Mutations at a nanobody interface with the UPF0122 protein KQ51_00102

The surface covered by the starting nanobody ran along the first helix of KQ51_00102, a UPF0122 protein from an unclassified Candidatus Izimaplasma. It extended to a cluster of tyrosines and aspartates and to helices nearer the C terminus. All structures were computed, and every reported effect rests on a prediction of the interface rather than a measurement.

Target sequence: MNILEKSIELISLYDLYQELLTDKQKSYFESYYYDDYSLQEISDNNNVSRNAVHDLLKRTAKKLNDLESALHLKEENKKRQIIISKIRDINDNEDITNLINELEKVE

Starting nanobody: EVQLVESGGGLVQAGESLRLSCAASGSISSFGLIGWYRQPPGKQREGVAAILRNGRTLYAESVKGRFAISKANAKNTVYLQMNSLRPEDTAVYYCKVLDRGVFYWGQGTQVTVSS

Here is the predicted structure of the unmutated complex.
Amino acid sequence: MNILEKSIELISLYDLYQELLTDKQKSYFESYYYDDYSLQEISDNNNVSRNAVHDLLKRTAKKLNDLESALHLKEENKKRQIIISKIRDINDNEDITNLINELEKVE
Amino acid sequence: EVQLVESGGGLVQAGESLRLSCAASGSISSFGLIGWYRQPPGKQREGVAAILRNGRTLYAESVKGRFAISKANAKNTVYLQMNSLRPEDTAVYYCKVLDRGVFYWGQGTQVTVSS
């Protein structure tokens, strides 16, 4: 998995789990991945060492992966979407279509 | 549900350019991420480019400086401009979006670059 794919994976986990992170973890993650700040820029803006920023981002990535390993929200969303797609492929009933649309909102 | 339709693929010669389009259902301004992936013949699918909700673009090293991702919110369309194409860029190209924790994929468009 290349660096781009690792970033996309982490962003997808962040999308699900960000409210379980500390404010500092969220701030550094968004500065790095969304605002395109370098480790040095984040370090300067927060008056910490570049290594401290790197370590916090690394711990944040680990926490996001640990949360998915325990809670499986991303994996369950993927499985649900596969099943919904199969149902849509064979369905021609408008009442069933409406129920499928409601099911997708439960996410 | 998000539906995605890619277009713009084709057969080109090395050094030429192509622009891929991905038309999305719903508003693309709400997606957390929109990206392009490709699957070369006999290889695993790999990430090519992405655009985040704040407009930041990301690229794989193999395409930096040659490919450019952009979006047109009014047209609900994401583009991949592919310049200086090489035979190793030959692949099925897929559009991918992140919406509320779920990824949606298009069905793909074939790009073939001959030498």

Nanobody positions are numbered sequentially along the chain.

1. The first step changed Y to R at position 59 in CDR2, where the tyrosine only grazed target L4. The variant's predicted affinity came out about even with the starting design's, and it was set aside. Arginine was just as peripheral, which probably explained the indifference.

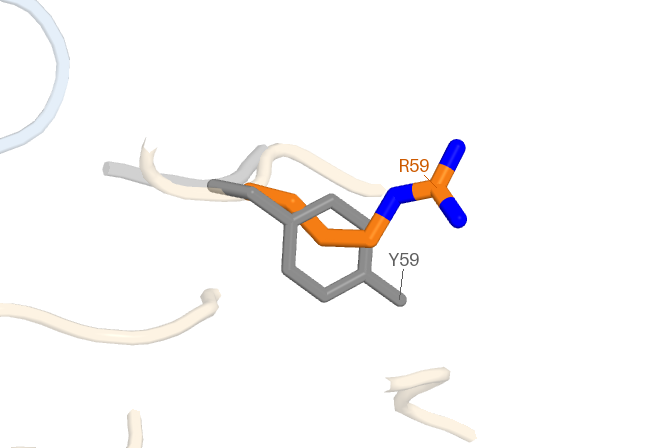
Y to R at position 59, with the old side chain gray and the new one orange; target residues, blue in the close-ups, are too distant to appear here. In every panel, a dashed line is a polar contact in that particular model; the text goes by what most predictions agree on, which may be fewer bonds.

2. CDR2 residue L52, which rested against target I11 and Y34, became I. The computed call was essentially no change in binding, and leucine stayed. Isoleucine kept both partners, suggesting that either shape suited this hydrophobic site.

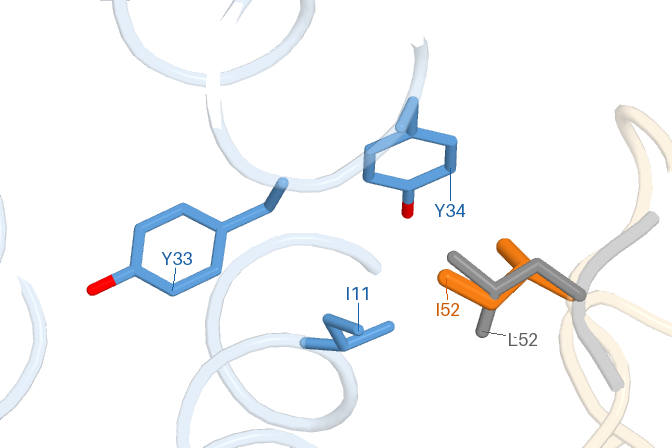
L to I at position 52, with target I11, Y33 and Y34.

3. This step combined L to G at position 33 (CDR1), A to D at 50 and L to A at 58 (CDR2), and Y to T at 104 (CDR3). The first two residues had contacted target I8, the others target L4 and Q81, respectively. Introducing the set was predicted to lower binding, and it was dropped. The variant could not be placed reliably. Lost hydrophobic surface and a charge beside I8 were plausible causes, but were not separated.

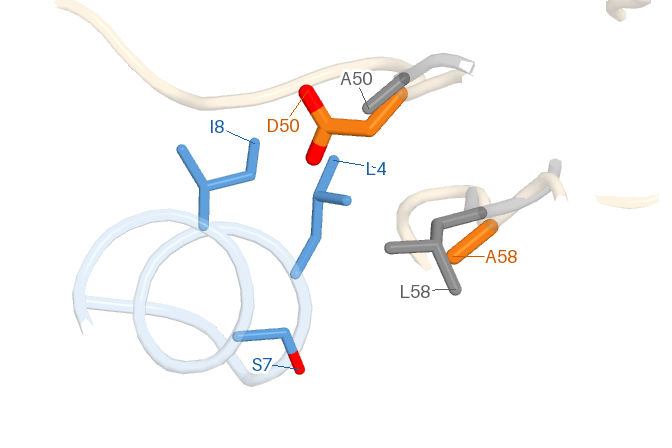
A to D at position 50 and L to A at 58, laid onto the earlier pose, with target L4, S7 and I8.

4. CDR2 residue N54, which lay against target Y34 and hydrogen-bonded to its backbone, became S. In the model, this rendered the binder stickier, giving a new best design so far. Serine kept the same interactions, so the contacts did not explain the gain; a smaller side chain may have fitted more easily.

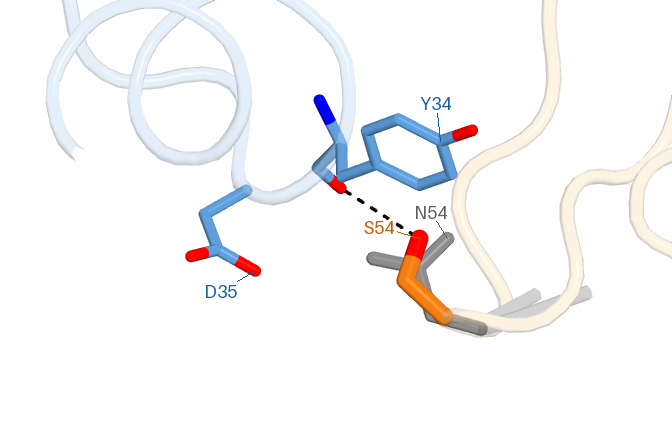
N to S at position 54, with target Y34 and D35.

5. Next came G to T at position 32 in CDR1, where glycine only brushed target Y34. Predicted affinity came out far ahead of the best design so far, and the mutation was kept. Threonine contacted target D15 and Y34 and hydrogen-bonded to D15, while framework G47 added a backbone bond to target N2. A hydroxyl facing the aspartate probably supplied an anchor that glycine could not.

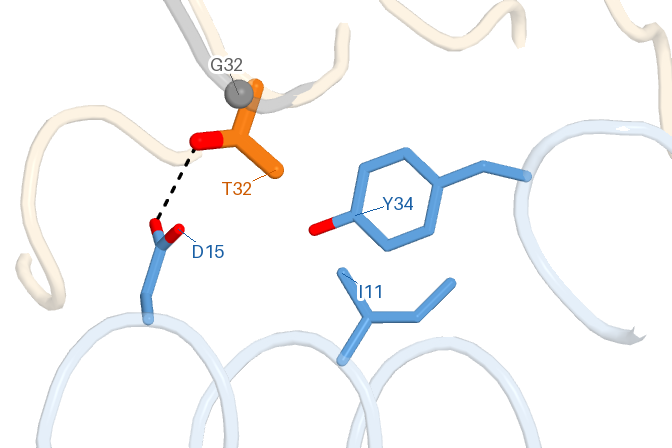
G to T at position 32, with target I11, D15 and Y34.

6. This step joined S to P at position 54, R to H at 56, G to L at 101 and Y to N at 104. S54 had bonded to target Y34, and CDR2 residue R56 to the target's Y32 and Y33 backbone and D36 side chain. G101 had bonded to target D15, and Y104 had touched target Q81. The computed call was a large loss, and the set was discarded. No dependable binding arrangement emerged, perhaps because several polar anchors were disturbed together.

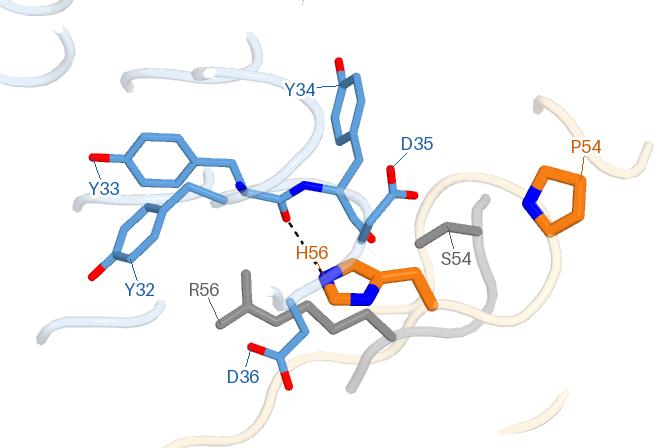
R to H at position 56 and S to P at 54, with target Y32 through D36.

7. CDR3 residue L98, in contact with target I11 and S12, became V. Introducing valine was expected to lower binding, so leucine remained. Valine reached only S12, while binder T32 and S54 lost their packing against target Y34, and binder F103 left target I8. The shorter side chain apparently loosened the surrounding fit.

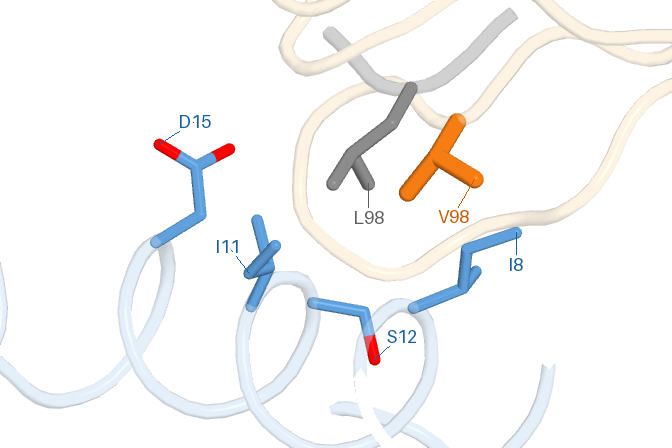
L to V at position 98, with target I8, I11, S12 and D15.

8. Position 52, beside target I11 and Y34, was then changed from L to F. This rendered the modelled binder far less sticky and was not retained. The complex could not be predicted with confidence. Since isoleucine had been tolerated, the ring was probably too bulky.

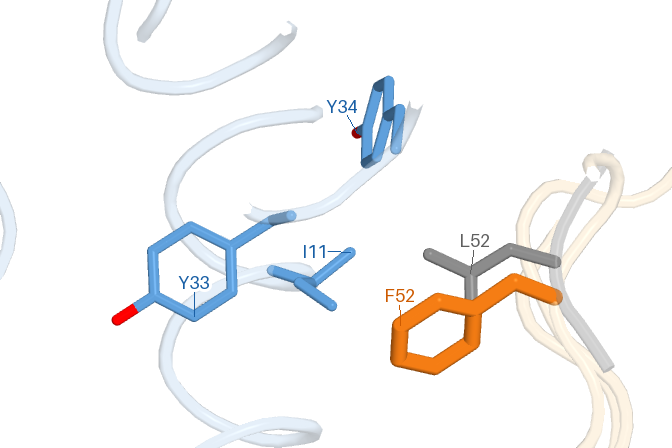
L to F at position 52, with target I11, Y33 and Y34.

9. The next mutation was S to D at position 54, replacing the hydroxyl near the target Y34 backbone. Predicted affinity fell far behind the best design so far, and serine stayed. The model found no convincing placement. Unlike serine or asparagine, charged aspartate cannot donate a side-chain hydrogen bond, and target D35 may have repelled it.

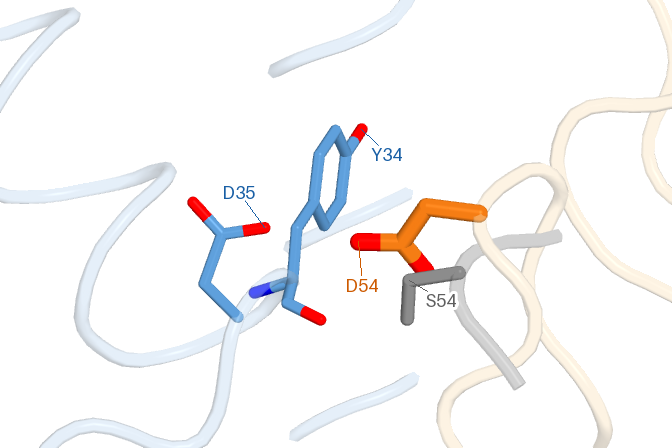
S to D at position 54, with target Y34 and D35.

10. Binder L58, which leaned on target L4, became V. The predicted call was a large loss of binding, and the mutation was dropped. Valine still met L4, but binder L52 lost target I11. Its short, branched side chain may have shifted CDR2, although the contacts hardly accounted for so large an effect.

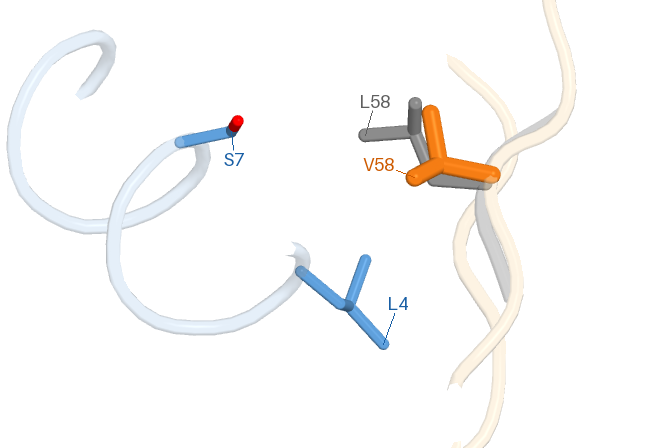
L to V at position 58, with target L4 and S7.

11. This step changed G to A at position 101 in CDR3, whose backbone bonded to target D15. Introducing alanine was predicted to lower binding, and glycine was retained. The bond survived and alanine gained contact with target D15 and L16, but binder V102 left target N77. Even a methyl group seemed enough to displace the loop.

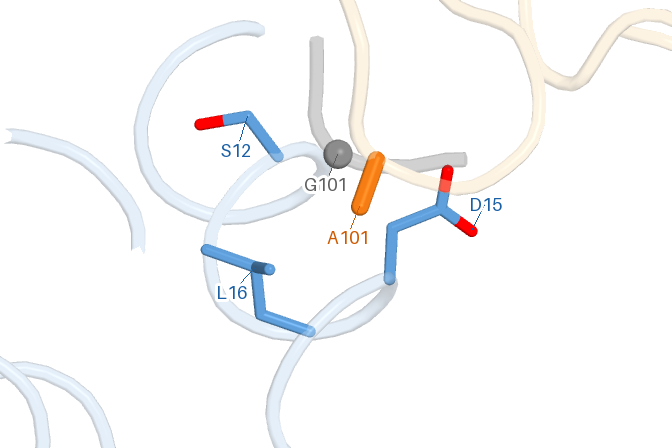
G to A at position 101, with target S12, D15 and L16.

12. Position 98, against target I11 and S12, went from L to N. The binder was computed to be far less sticky, and the variant was set aside. Asparagine only skimmed target S12 and D15, although binder L33 gained target I11 and binder A50 gained target I8. As with valine, the likely cost was losing leucine's hydrophobic reach.

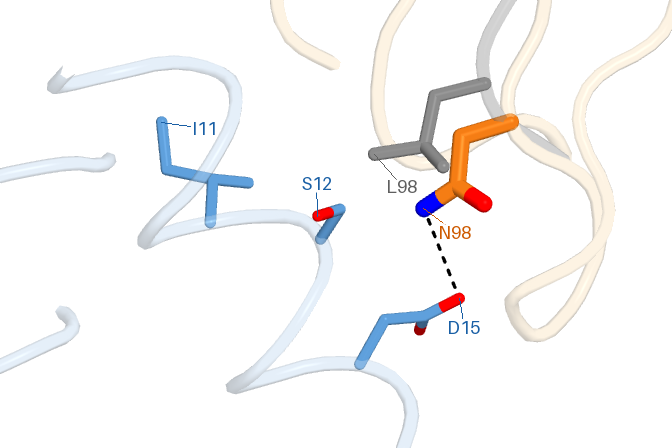
L to N at position 98, with target I11, S12 and D15.

13. Binder T32, which bonded to target D15 and touched target Y34, became I. Predicted affinity came out behind the best design so far, so threonine stayed. Isoleucine touched D15 without a hydrogen bond and lost Y34, while CDR3 contacts with target N77 rearranged. This suggested that the hydroxyl mattered more than bulk.

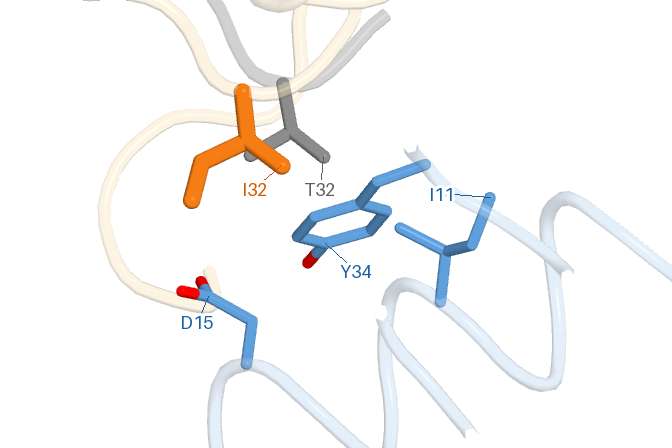
T to I at position 32, with target I11, D15 and Y34.

14. This step combined S to E at position 30 and I to T at 34 (CDR1) with G to D at 55 and L to M at 58 (CDR2). Only L58 had a steady target partner, L4. The computed call was a gain, and the variant became the best design so far. Methionine kept L4, and the other new residues made no lasting target contact. Neither the contacts nor any single mutation could be credited.

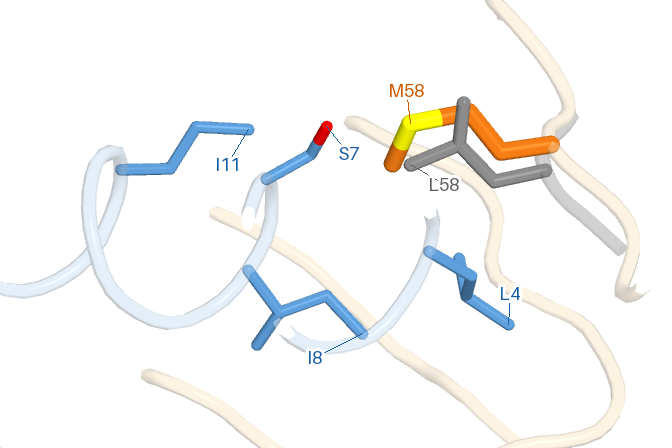
L to M at position 58, with target L4, S7, I8 and I11.

15. CDR3 residue D99, in marginal contact with target D15, became K. Introducing lysine was predicted to leave binding about intact, and it was not adopted. Lysine remained marginal, probably too distant for the opposite charges to help. Elsewhere, binder L33 gained target I11 and binder F103 lost a backbone bond to target Q81.

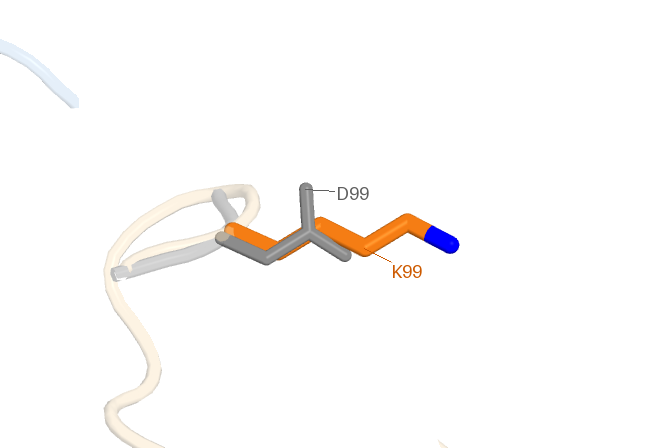
D to K at position 99, with no target residue near enough to draw.

16. Next came R to M at position 56, where arginine bonded to the target's Y32 and Y33 backbone and formed a salt bridge with D36. The modelled binder became less sticky, and arginine was kept. Methionine touched target Y34 and D36 but made none of those bonds, suggesting that length could not replace charge and hydrogen-bond donors.

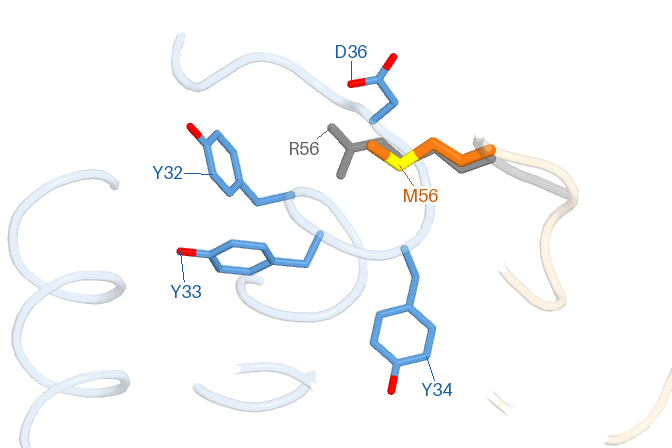
R to M at position 56, with target Y32, Y33, Y34 and D36.

17. Position 32, bonded to target D15, was returned from T to G. Predicted affinity came out behind the best design so far, and threonine remained. Glycine merely grazed target Y34. Binder R53 gained contact with Y34 and a salt bridge to target E30, but these apparently did not offset the missing D15 bond.

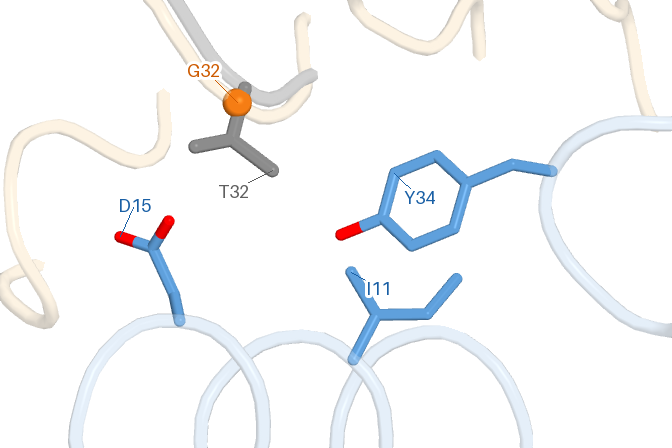
T to G at position 32, with target I11, D15 and Y34.

18. This step combined T to G at position 32, S to T at 54, R to K at 56 and V to L at 102 (CDR3). The old residues had engaged target D15, Y34, the Y32 to D36 patch, and N77 and Q81, respectively. The computed call was a large loss, and the set was dropped. T54 and K56 preserved their predecessors' contacts, but G32 lost D15 and L102 lost Q81. Glycine alone had cost less, so the other mutations probably contributed.

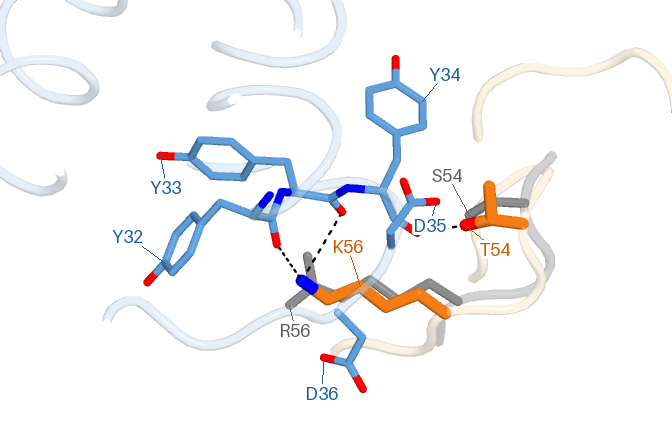
R to K at position 56 and S to T at 54, with target Y32 through D36.

The best design overall came from step 14, carrying E30, T32, T34, S54, D55 and M58. Its interface was modelled confidently, and its predicted binding was far better than the starting nanobody's.

Final nanobody: EVQLVESGGGLVQAGESLRLSCAASGSISEFTLTGWYRQPPGKQREGVAAILRSDRTMYAESVKGRFAISKANAKNTVYLQMNSLRPEDTAVYYCKVLDRGVFYWGQGTQVTVSS

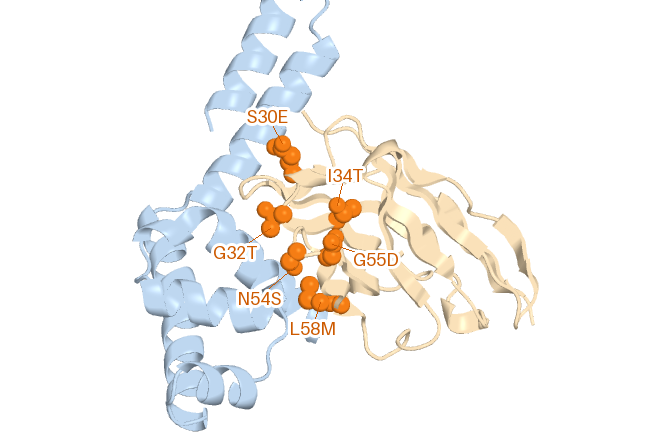
The final complex, with the target pale blue, the binder pale orange and side chains differing from the start as orange spheres.

The predictions favored hydrophobic cover for the target's first helix: leucine at binder position 98 against I11 and S12, leucine or methionine at 58 against L4, and binder L33, Y37 and F103 around I8. Target D15 was best served by threonine at 32 and the backbone of glycine at 101. The target's Y32 to D36 patch favored leucine or isoleucine at 52, small, neutral serine at 54, and arginine at 56. They disfavored valine at 58 or 98, asparagine at 98, an aromatic ring at 52, negative charge at 54, even a methyl group at 101, and loss of the hydrogen-bonding side chains at 32 and 56.